Minibinder variants against a Sneathia uracil-DNA glycosylase family protein

The binder covered a helical surface of this Sneathia uracil-DNA glycosylase family protein, where a tyrosine and a patch of isoleucines and valines lay among lysines and acidic residues. All the structures and effects described here were computed from predicted models of the binding interface, and none was measured.

Target sequence: MWEELETDIKIYAQNVPLFGEGNKNAKILILFDHPTKEMNDVRQIRVGKEYDVLKTIFEYVGIDIKDCYYTLLVKYYIPNLIEDSVRKESMKYLLKEIYLVDPDYIICIGEEIFNYIYKYYTKKREENKLLVDISQSIGNIYELKGMKIVPMYDMYKIKNLKKIEKQKIVDVLKGITK

Starting binder, 74 residues: MEKVSYEDLSPDGKIAFDLAEKAFLAGEPTAEELFETLAEFVFDEEEYERKFLAYALQHSKSEGLKEAARKYMQ

At the start, binder helix 1 lay against target E59 and Y60 and formed a salt bridge to target K174. Helix 2 ran across the hydrophobic patch, and the loop after it reached target K163 and K166. Every mutation below was in the binder, and each design was built on the running best and compared with it.

1. L34→A + D44→K raised predicted affinity sharply, and this design became the running best. In the loop, D44 had made no lasting contact, whereas K44 rested against target Q167 and formed a salt bridge with D171, an acid better matched by a positive neighbour. In helix 2, L34 had only grazed target T56 and E59; the smaller alanine settled against T56. Binder T30 also met target D52, while binder E33 left target K49. Neither mutation was tested alone, so the credit could not be divided.

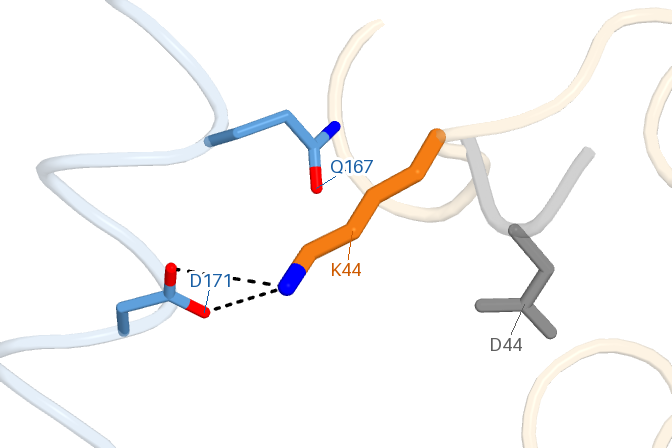
D44→K beside target Q167 and D171, with the old side chain in gray, the new one in orange and target residues in blue. In every panel, a dashed line is a polar contact in that particular model; the text follows the consensus of the predictions, so the two can differ.

2. D12→L was predicted to weaken binding greatly. From helix 1, the aspartate had leaned on target Y60, hydrogen-bonded to it and paired with target K174. Leucine has a similar size but can supply neither polar interaction, which may be why the binder could no longer be placed reliably.

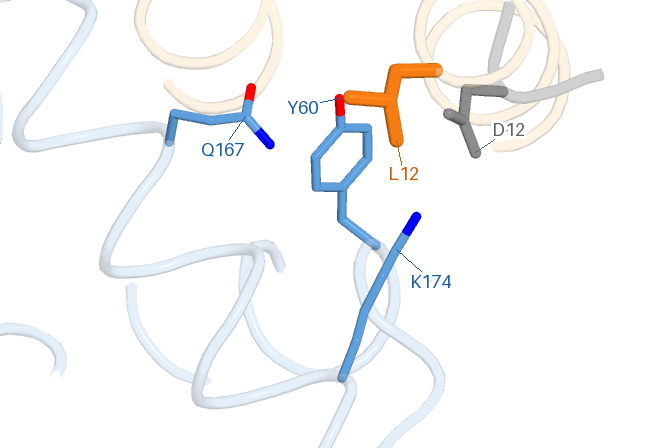
D12→L with target Y60, Q167 and K174.

3. With D12→E + E40→I, predicted affinity fell steeply. E12 still touched target Y60 but lost the hydrogen bond and the bridge to K174, suggesting that length mattered as well as charge. In helix 2, I40 lay against target K159 and K166, where glutamate had only brushed K166. Binder K44 also lost target Q167 and D171. Either mutation could have contributed.

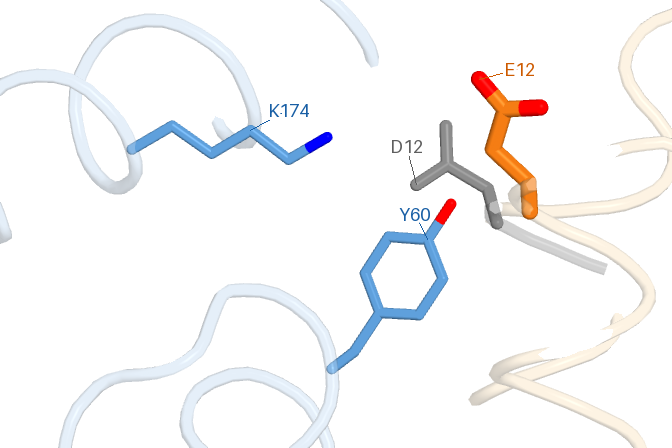
D12→E with target Y60 and K174.

4. D12→Y lowered predicted affinity by a wide margin and left the binding pose uncertain. Tyrosine can form hydrogen bonds, but its bulky, neutral ring was probably a poor substitute for the compact carboxylate that had engaged target Y60 and K174.

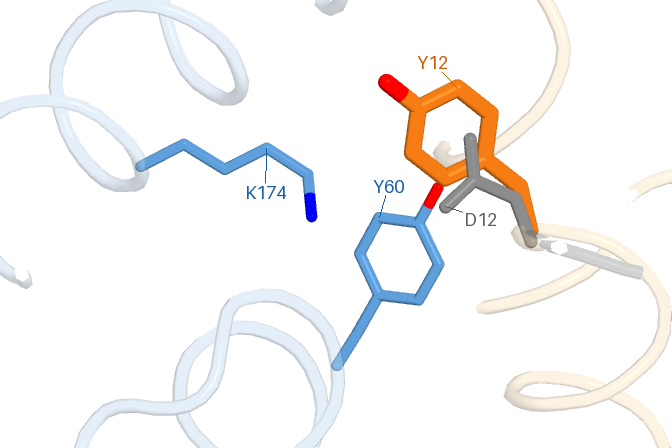
D12→Y alongside target Y60 and K174.

5. F41→Q + K44→N was predicted to weaken binding severely. F41, in helix 2, had nestled against target I57, I158 and K166, while K44 had paired with target D171. No dependable arrangement of the complex emerged, plausibly because the amides offered neither a broad hydrophobic face nor a positive charge.

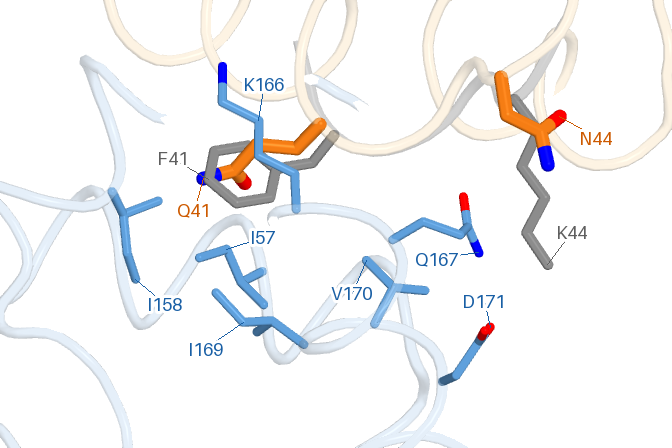
F41→Q + K44→N among target I57, I158, K166, Q167, I169, V170 and D171.

6. E40→Q raised predicted affinity and was carried forward in the running best. Both side chains only skimmed target K166, so the contacts did not explain the gain from replacing this helix 2 acid with a neutral amide of similar shape.

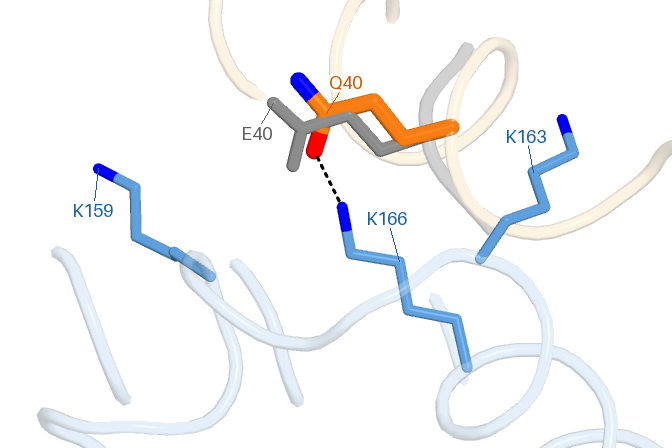
E40→Q near target K159, K163 and K166.

7. After K44→L, predicted affinity fell. The loop residue exchanged target Q167 and D171 for contact with K163 and K166, including a backbone hydrogen bond to K163. Binder Q40 gained target K159 and binder F41 gained target Y60, but binder E49 lost its salt bridge to target K163. The added packing apparently did not repay the lost charge pairing.

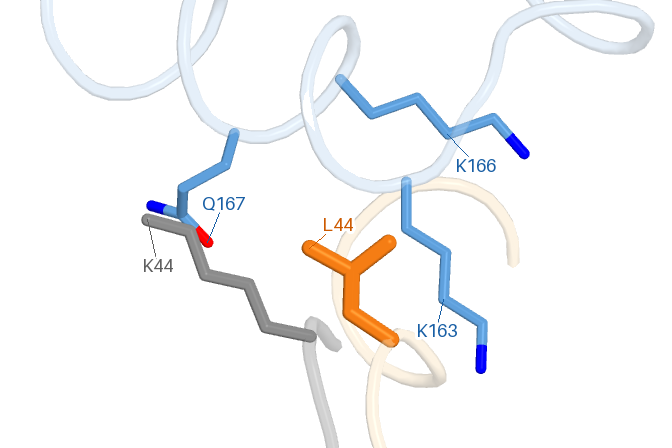
K44→L with target K163, K166 and Q167, the old binder superimposed on the new pose.

8. I15→M + L19→Y brought a large drop in predicted affinity. In helix 1, I15 had rested on target Y60, and L19 on target E59 and Y60. Flexible methionine and bulkier tyrosine may have fitted less well around that ring, but the variant's placement was too uncertain to tell, and neither mutation was isolated.

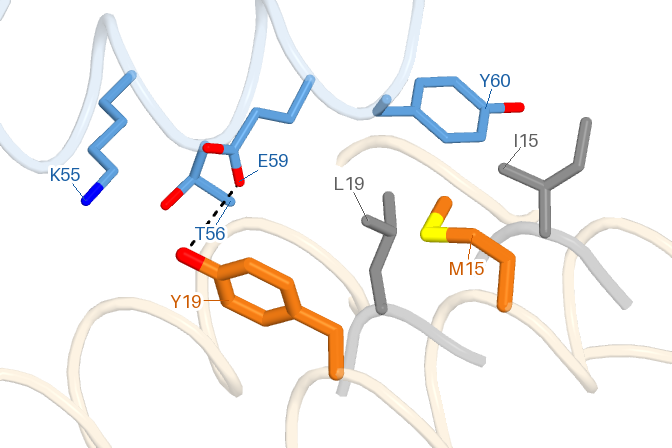
I15→M + L19→Y beside target K55, T56, E59 and Y60.

9. V42→F was predicted to make binding much weaker. The valine, at the end of helix 2, had sat against target Y60, and the variant gave no trustworthy pose. A phenyl ring may have been hard to accommodate beside a tyrosine already surrounded by binder side chains.

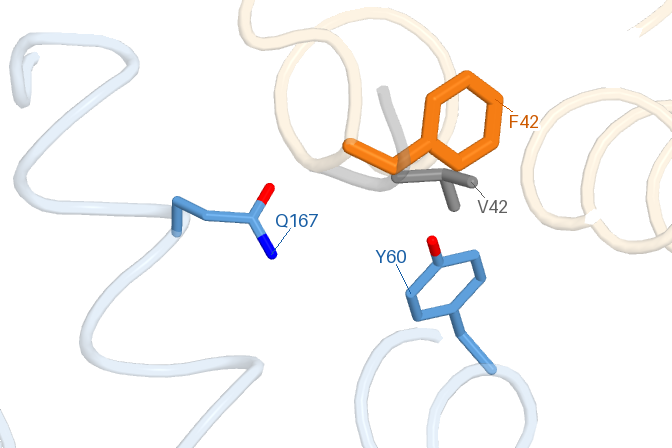
V42→F with target Y60 and Q167.

10. A39→P cut predicted affinity heavily. Neither residue made a stable contact with the target, yet binder E33 lost target V53, and binder T37 lost target T56 and I57. Proline lacks the backbone NH that a helix uses for hydrogen bonding, so it probably distorted helix 2 and shifted its contact face.

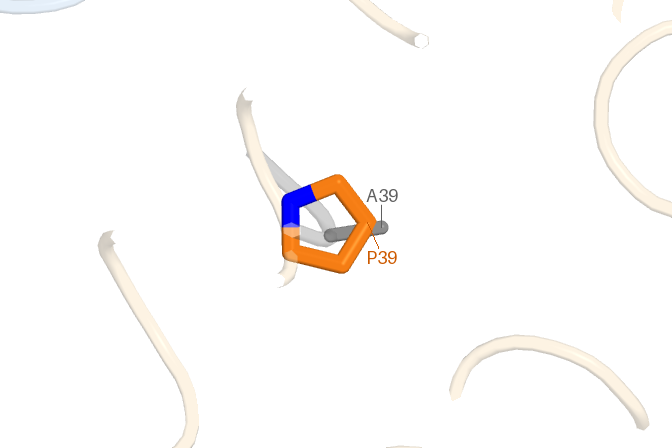
A39→P, with no target residue near enough to be drawn.

11. Under L19→S + Q40→E, predicted affinity fell a long way. The small, polar serine gave up leucine's hold on target E59 and Y60, and binder E33 slipped off target V53. E40 formed a salt bridge with target K166, a reminder that an added ion pair need not mean a better design. Since glutamate had already ranked below glutamine here, serine could not take all the blame.

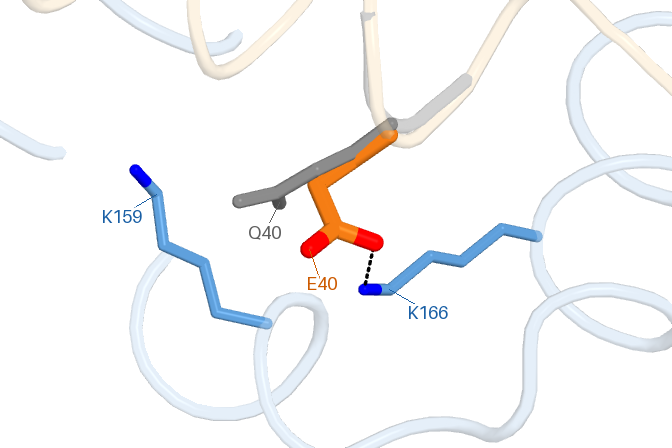
Q40→E near target K159 and K166.

12. F41→K was predicted to weaken binding drastically. The phenylalanine had lain among target I57, I158, K166 and V170, and with lysine the binder found no convincing position. Putting a positive charge into a hydrophobic patch, next to another lysine, was the likely cost.

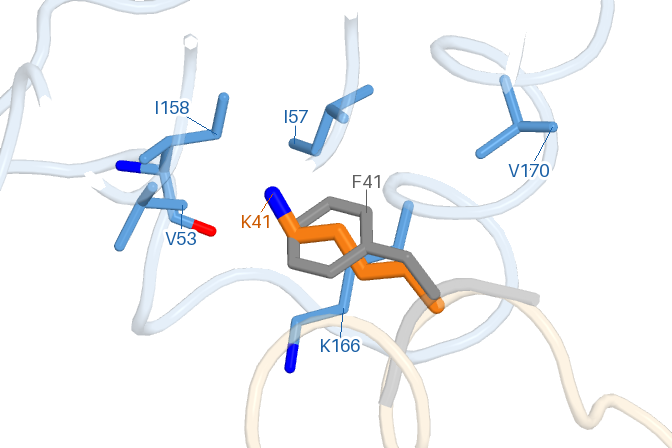
F41→K with target V53, I57, I158, K166 and V170, the variant superimposed on the earlier design's pose.

13. D12→L, now in the running best that carried Q40, again sent predicted affinity far down. As before, leucine removed the group that had bonded to target Y60 and K174, and the pose became unreliable. The preference for aspartate thus held in both backgrounds.

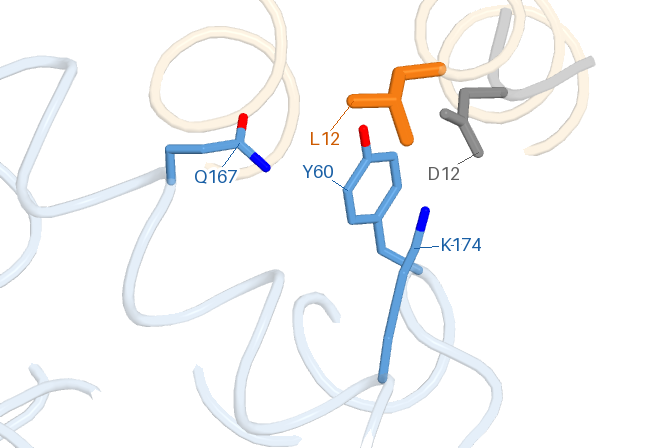
D12→L next to target Y60, Q167 and K174.

14. E33→L was predicted to strengthen binding, and the design became the running best. Early in helix 2, glutamate had touched target V53; leucine kept that contact and added target K49. A nonpolar side chain probably made a better partner for the valine and for the hydrocarbon stem of the lysine.

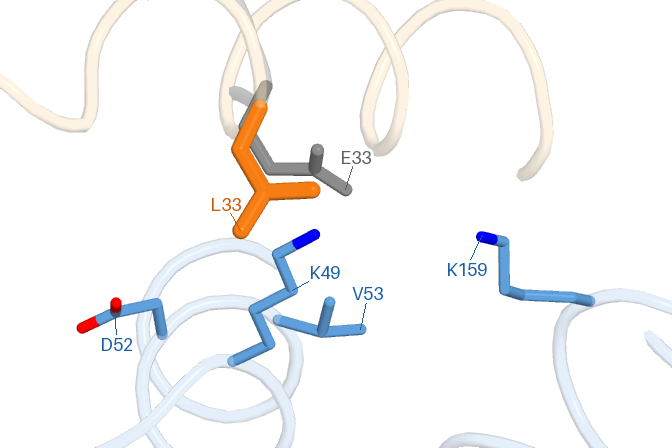
E33→L among target K49, D52, V53 and K159.

15. K44→W lowered predicted affinity. Tryptophan lay against target K163 and made a backbone hydrogen bond to it, leaving Q167 and D171 behind. Binder F43 lost its own backbone bond to target K163, though binder F41 gained target Y60. As with leucine, hydrophobic contact seemed not to replace the salt bridge.

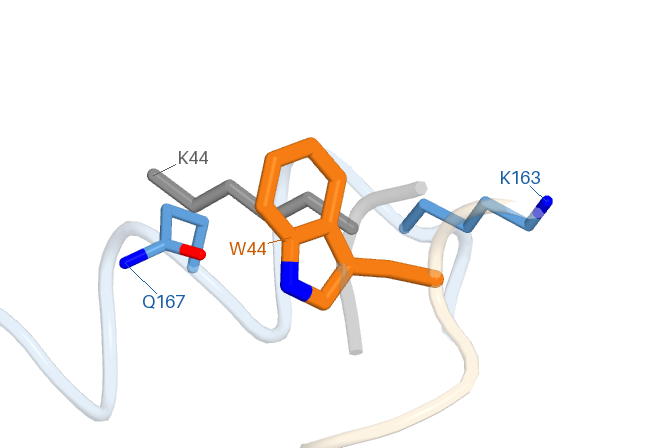
K44→W with target K163 and Q167, the old binder superimposed on the new pose.

16. V42→F, this time alongside L33, produced another steep fall in predicted affinity. Here the complex could be modelled: the ring kept target Y60 and reached V170, and binder Q40 gained a backbone hydrogen bond to target K166. However, binder K44 lost its bridge to target D171, suggesting that the extra bulk was accommodated at the neighbouring loop's expense.

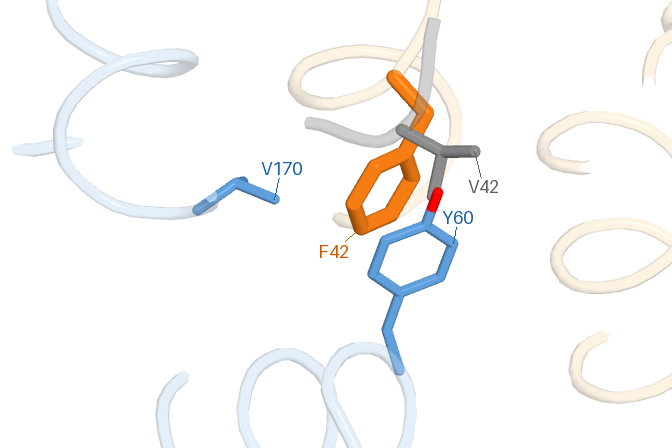
V42→F with target Y60 and V170.

The best overall was design 14, carrying E33→L + L34→A + E40→Q + D44→K. Its predicted affinity was far above that of the start, and its interface was modelled with confidence.

Final binder: MEKVSYEDLSPDGKIAFDLAEKAFLAGEPTAELAFETLAQFVFKEEEYERKFLAYALQHSKSEGLKEAARKYMQ

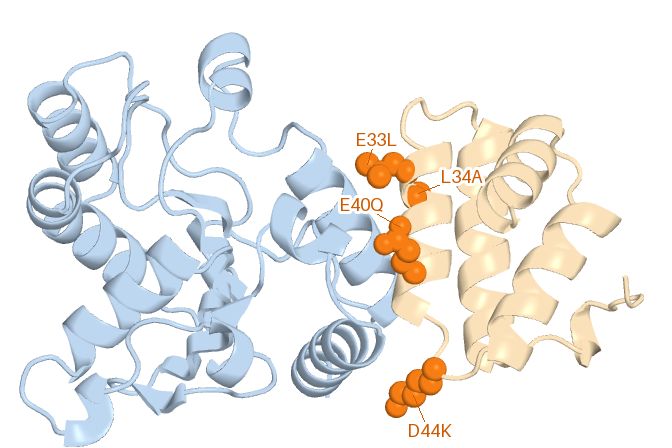
The whole final complex, with the target in pale blue, the binder in pale orange and side chains that differ from the start as orange spheres.

The predictions favored a binder with a closely fitted hydrophobic centre: phenylalanine at 41 against target I57, I158 and V170, and aliphatic side chains at 15, 19, 38 and 42 around target Y60. Position 42 did better with compact valine than with phenylalanine; 15 and 19 were changed only in combinations, and 38 was never varied. Leucine at 33 extended this face to target K49 and V53, while alanine at 34 was supported only together with K44.

Around that centre, the predictions favored specific polar partners: aspartate at 12 for target Y60 and K174, lysine at 44 for target Q167 and D171, and neutral glutamine at 40, which hydrogen-bonded to target K166 in the final model. They argued against leucine or tyrosine at 12, hydrophobic replacements at 44, a positive charge at 41, aromatic bulk at 42 and proline within helix 2, even at a position with no target contact of its own.